User: The target is the Fido domain of human protein adenylyltransferase FICD.

Target sequence: VTISDVLEIHRRVLGYVDPVEAGRFRTTQVLVGHHIPPHPQDVEKQMQEFVQWLNSEEAMNLHPVEFAALAHYKLVYIHPFIDGNGRTSRLLMNLILMQAGYPPITIRKEQRSDYYHVLEAANEGDVRPFIRFIAK

Starting nanobody: QVQLQESGGGLVQPGGSLRLSCAASGFTFSDYDMSWVRQAPGEGREWVSTISGDGGTTYYADSVKGRFTIARDNVKNTLYLLMDSLKSDDTAVYYCARAGKYPFSGNYWGQGTQVTVSS

Predicted complex (target, then binder):
Amino acid sequence: VTISDVLEIHRRVLGYVDPVEAGRFRTTQVLVGHHIPPHPQDVEKQMQEFVQWLNSEEAMNLHPVEFAALAHYKLVYIHPFIDGNGRTSRLLMNLILMQAGYPPITIRKEQRSDYYHVLEAANEGDVRPFIRFIAK
Amino acid sequence: QVQLQESGGGLVQPGGSLRLSCAASGFTFSDYDMSWVRQAPGEGREWVSTISGDGGTTYYADSVKGRFTIARDNVKNTLYLLMDSLKSDDTAVYYCARAGKYPFSGNYWGQGTQVTVSS
Repeated sequence: VTISDVLEIHRRVLGYVDPVEAGRFRTTQVLVGHHIPPHPQDVEKQMQEFVQWLNSEEAMNLHPVEFAALAHYKLVYIHPFIDGNGRTSRLLMNLILMQAGYPPITIRKEQRSDYYHVLEAANEGDVRPFIRFIAK
Repeated sequence: QVQLQESGGGLVQPGGSLRLSCAASGFTFSDYDMSWVRQAPGEGREWVSTISGDGGTTYYADSVKGRFTIARDNVKNTLYLLMDSLKSDDTAVYYCARAGKYPFSGNYWGQGTQVTVSS
């Protein structure tokens, strides 16, 4: 997986709706609830480190569900795009699951509160609830 | 336990200056980027400024660039926002926040200090 692959997923997520921003890292600082993502000048570096992790031996030795969940979490944490971060992260997660022979997951409206709660716990240092949420 | 406590807000006339302070405790202050975020009445939160953990890199929103200066004292574990040339549009509650630089590092916010700019 490369940065180009992640950008292409984002282009497919947002290209019809916002062709200017599709496939581009954000250039403005944003806030996501209580999360302050990396400053735009740091986004490319953190995305390079993320992609390096995706291809690392450490990541390859993880259980596929755990790998998919962590990939989702790390991407939404960096929040590299002005919009479409959630959808892009869920698509990346589901690609990882499907490549490992698992069915893709969908986060339904009634699950959204729990989904955001477990993401908040991950931001505070405990990713295990998020992994369990994904593992269903 | 991470604690952030803002101070230094108040009432000031347009064109005036204020210095906000944020006392930090419960974590290794110099390891983290720190931010100021403000919220005007009836509006969403607006990011104002960020400073890197070592203080070497600073970032500002366009709306405050040239007027506000972010600084930190890693010995006193204190974050500052020096606000000059204040305008009525700067009226807001100003929050000190630990910026999310690393996954799993958490984001923590203070309770805020009110800045009011009016004639």

Advisor: All structures and binding effects here are computed predictions that await experimental testing.

User: Numbering each chain sequentially, what does the binder mutation p.Pro103Thr do?

Advisor: Pro103, in CDR3, has no assignable contacts because the starting design cannot be placed reliably on the target. The candidate ranks about the same. Its placement is also uncertain, so the start remains the template, the design that mutations build on.

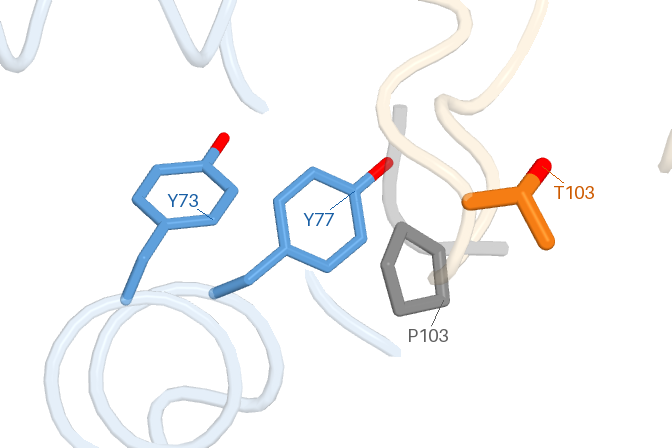
Binder p.Pro103Thr with target Tyr73 and Tyr77, showing the old side chain in gray, the new in orange and target residues in blue. Here and below, any dashes link polar atoms that lie close in one sampled model; the discussion ignores those that don't recur across predictions.

User: What about p.Ala99Leu?

Advisor: Ala99, also in CDR3, likewise has no defined partner. This candidate ranks slightly better and becomes the template. Leu99 rests against target Ile36, suggesting that a larger hydrophobic side chain helps seat the loop.

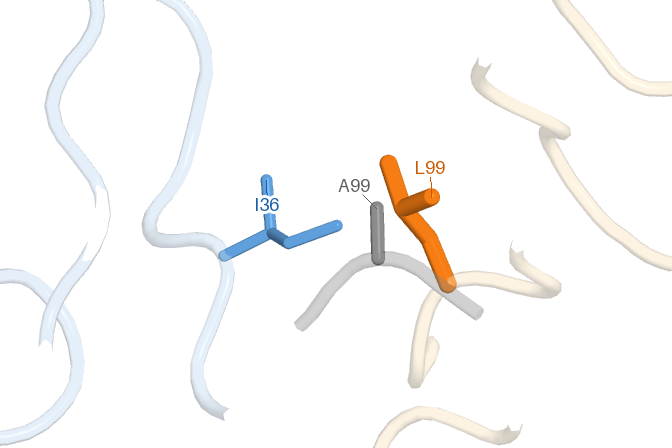
Binder p.Ala99Leu with target Ile36.

User: And p.Asp33Tyr?

Advisor: Asp33, in CDR1, makes no consistent target contact. The mutation is predicted to be tolerated, leaving the template unchanged. Tyr33 only grazes target Asp42. Elsewhere, binder Tyr59 gains a hydrogen bond to that aspartate, CDR3's backbone bonds to target Tyr77 rearrange, and binder Pro103 loses its packing, so gains and losses may cancel.

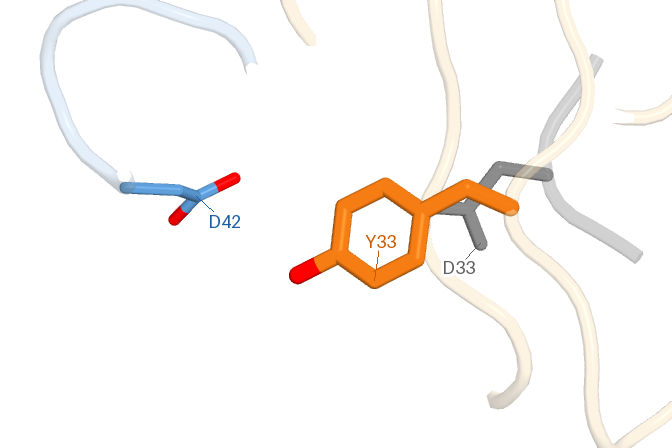
Binder p.Asp33Tyr with target Asp42.

User: How does p.Ser105Ala fare?

Advisor: Ser105, in CDR3, lightly brushes target Tyr77 and Asn123. The candidate scores below the template and is dropped. It has no dependable binding arrangement, a loss that such faint contacts do not readily explain.

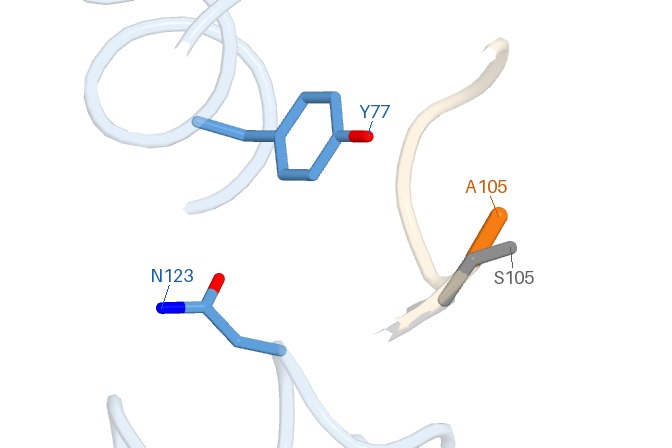
Binder p.Ser105Ala with target Tyr77 and Asn123.

User: What happens with p.Asn107Tyr?

Advisor: Asn107, in CDR3, lies against target His35 and Ile36 and hydrogen-bonds to the latter's backbone. The mutation is predicted to be damaging and is not kept. The binder's position becomes uncertain, perhaps because a bulky ring cannot fit where the short amide reaches the backbone.

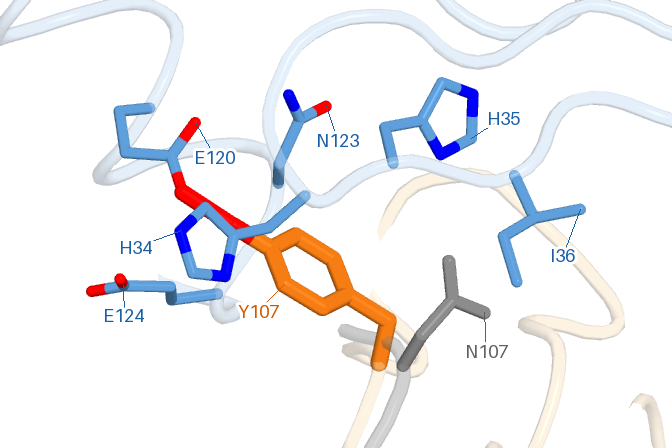
Binder p.Asn107Tyr with target residues including His35 and Ile36.

User: What does p.Tyr102Gly do?

Advisor: Tyr102, in CDR3, hydrogen-bonds to target Tyr77 through its backbone. The candidate is predicted to bind more tightly and becomes the template. Gly102 keeps that bond, although binder Phe104 loses a backbone bond to target Gly125. The ring appears dispensable, and glycine may let the loop bend more comfortably.

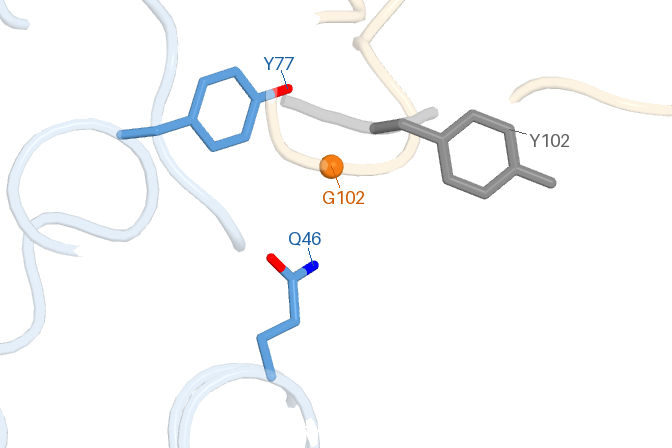
Binder p.Tyr102Gly with target Gln46 and Tyr77.

User: And p.Pro103Thr on this template?

Advisor: Pro103 now nestles against target Tyr73, Lys74 and Tyr77. The candidate scores level with the template, which stays. Thr103 retains those contacts and hydrogen-bonds to Lys74, while binder Asn107 gains a bond to target His35. Losing the backbone bond between binder Gly106 and target Asn123 may offset these additions.

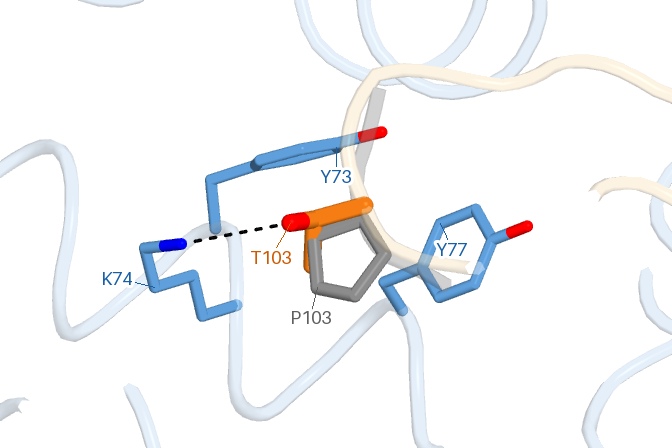
Binder p.Pro103Thr with target Tyr73, Lys74 and Tyr77.

User: What about p.Ser105Gly?

Advisor: The backbone of Ser105 now hydrogen-bonds to target Tyr77. This candidate ranks slightly worse and is set aside. Gly105 preserves the bond, and binder Phe104 regains its link to target Gly125, so the contacts offer little explanation. Extra loop flexibility could carry a small cost.

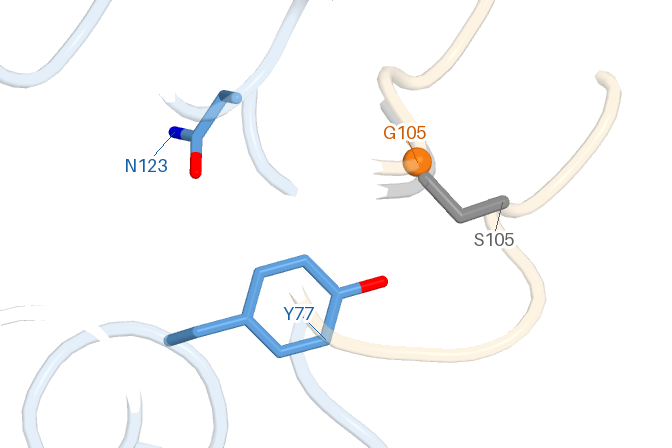
Binder p.Ser105Gly with target Tyr77 and Asn123.

User: How does p.Phe104Met compare?

Advisor: Phe104, in CDR3, sits among target Leu70, Tyr73, Lys74 and Val127, with a backbone hydrogen bond to Tyr73. Methionine is predicted to be tolerated but is not adopted. It keeps that bond and the packing against Tyr73 and Val127, which may be the essential part, though binder Ser105 loses its bond to target Tyr77.

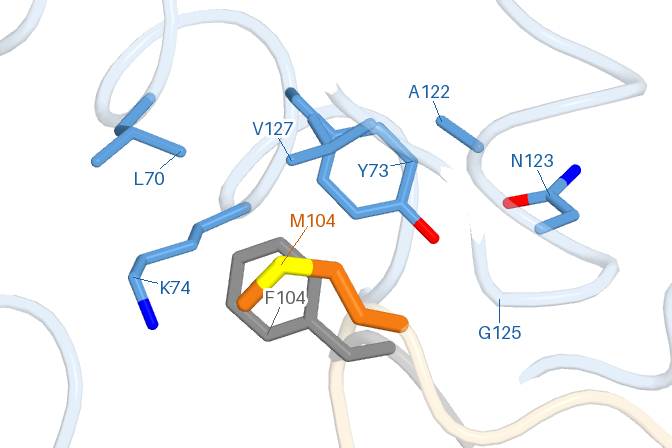
Binder p.Phe104Met with target residues including Leu70, Tyr73, Lys74 and Val127.

User: What comes of p.Pro103Ser + p.Asn107Ser?

Advisor: Pro103 contacts target Tyr73, Lys74 and Tyr77, while Asn107 touches target Ile36 and bonds to its backbone. The pair ranks about the same, so the template stands. Ser103 packs only against Tyr73, and Ser107 keeps just the hydrogen bond. Small polar residues seem adequate here, at least in combination.

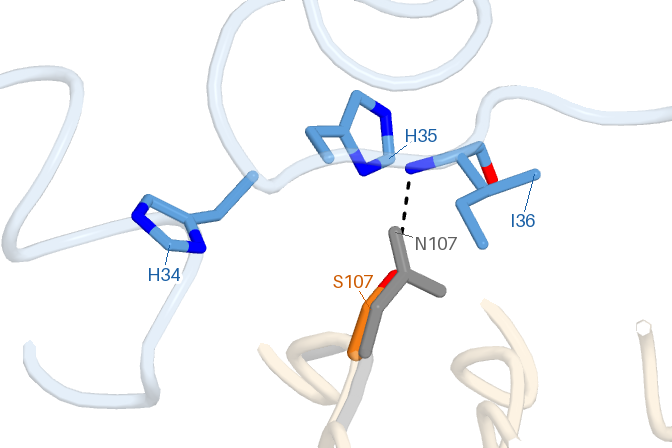
Binder p.Asn107Ser with target His34, His35 and Ile36.

User: And p.Gly106His?

Advisor: Gly106, in CDR3, shares a backbone-to-backbone hydrogen bond with target Asn123. Predicted binding is essentially unchanged, and glycine stays. His106 instead leans on target Glu124 and bonds to its backbone, plausibly an even trade.

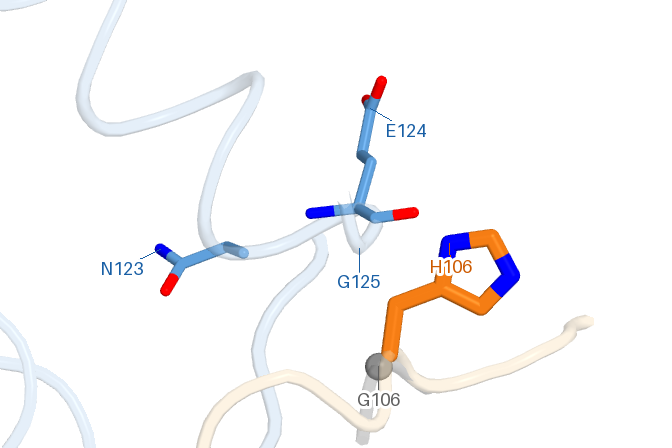
Binder p.Gly106His with target Asn123, Glu124 and Gly125.

User: What does p.Pro103Ile do?

Advisor: Pro103 lies against target Tyr73, Lys74 and Tyr77. The mutation is predicted to destabilize the complex greatly and is discarded. No reliable docking arrangement remains. Since threonine, and serine within a pair, are tolerated, isoleucine's greater nonpolar bulk is a likelier cause than the loss of proline's ring.

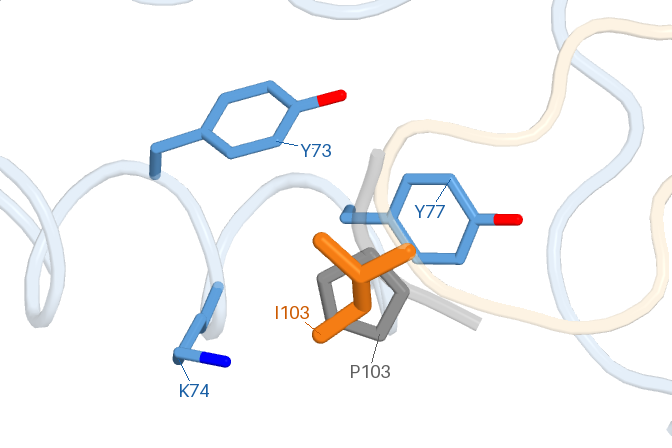
Binder p.Pro103Ile with target Tyr73, Lys74 and Tyr77.

User: How about p.Asp33Tyr + p.Tyr59Thr?

Advisor: Asp33 now sits near target Asp42, bringing two negative charges together. Tyr59, in CDR2, contacts target His39 and Gln41, hydrogen-bonding to the latter. The candidate ranks better and becomes the template.

Tyr33 packs against target His39 and Asp42 and hydrogen-bonds to Asp42, while Thr59 only skims His39. Binder Thr50, Thr57 and Trp109 gain packing with target His39, Gln41 and Leu31, respectively. Replacing repulsion with a hydrogen bond may help, and the smaller threonine may let its neighbors approach. Neither mutation can take sole credit, since p.Asp33Tyr alone is neutral on an earlier template and p.Tyr59Thr is not tested separately.

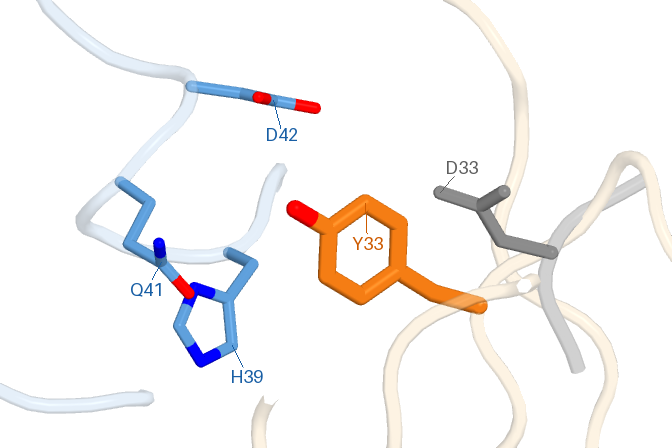
Binder p.Asp33Tyr with target His39, Gln41 and Asp42.

User: What happens with p.Ser52Thr + p.Ser105Asp?

Advisor: Ser52, in CDR2, has no stable partner, and Ser105 bonds through its backbone to target Tyr77. Together the mutations are predicted to be tolerated, but they are not carried forward. Thr52 just reaches target Gln41, and Asp105 keeps the backbone bond. Binder Thr59 gains packing and a hydrogen bond with target His39 while binder Phe104 loses its packing with target Lys74, possibly balancing out.

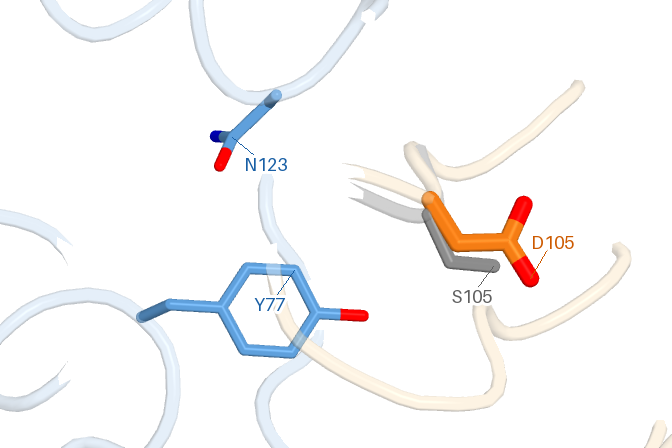
Binder p.Ser105Asp with target Tyr77 and Asn123.

User: And p.Phe104His?

Advisor: Phe104 touches target Leu70, Tyr73, Lys74 and Val127, with its backbone bonded to Tyr73. The candidate ranks alongside the template without replacing it. His104 keeps that bond, packs against Tyr73 and Val127, and hydrogen-bonds to Lys74. This polar contact may compensate for reduced packing, including that lost between binder Pro103 and target Tyr73.

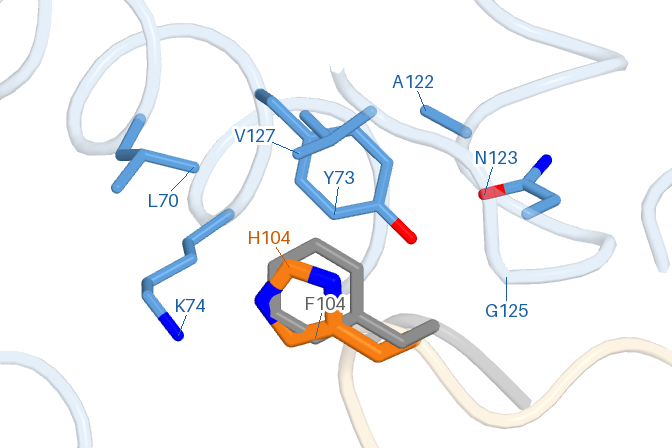
Binder p.Phe104His with target residues including Tyr73, Lys74 and Val127.

User: How does p.Ser105Ala fare on this template?

Advisor: Ser105 holds target Tyr77 through a backbone hydrogen bond. The candidate scores about the same, and the template is retained. Ala105 preserves the bond, though binder Pro103 loses its packing with target Tyr73. The same mutation ranks worse on an earlier template, so its effect seems to depend on the surrounding interface.

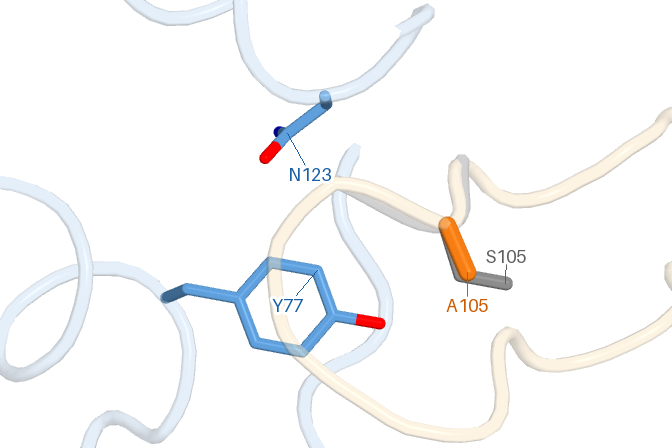
Binder p.Ser105Ala beside target Tyr77 and Asn123.

User: Which design ranks best overall?

Advisor: The one carrying p.Asp33Tyr + p.Tyr59Thr + p.Ala99Leu + p.Tyr102Gly. It ranks far better than the start, with moderate confidence in its predicted interface.

Final sequence: QVQLQESGGGLVQPGGSLRLSCAASGFTFSDYYMSWVRQAPGEGREWVSTISGDGGTTTYADSVKGRFTIARDNVKNTLYLLMDSLKSDDTAVYYCARLGKGPFSGNYWGQGTQVTVSS

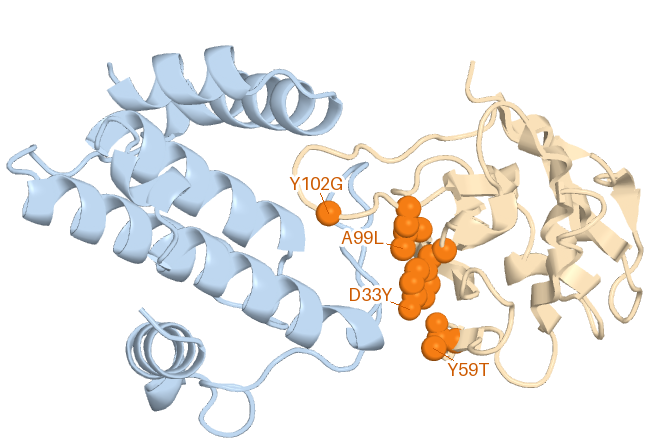
The whole final complex, with the target in pale blue, the binder in pale orange and side chains that differ from the start as orange spheres.

User: What does this target want from a binder?

Advisor: The predictions favor an interface carried largely by CDR3. Around target Ile36, they favor hydrophobic leucine at binder position 99 and a compact hydrogen-bonding residue at 107. By target Tyr73 and Tyr77, they favor glycine at 102, proline or a small polar residue at 103, and phenylalanine, methionine or histidine at 104, reaching target Val127. The binder's backbone at 102, 104, 105 and 106 supplies hydrogen bonds, so loop shape probably matters greatly.

Outside CDR3, they favor binder Tyr33 together with Thr59 facing target His39 and Asp42, supported by binder Thr50 and Thr57. Framework Arg45, Trp47 and Trp109 add packing along the target loop from Gln29 to Ile36.

The binder changes to avoid are isoleucine at 103, tyrosine at 107 and, more mildly, glycine at 105, where alanine is also a risk depending on the template.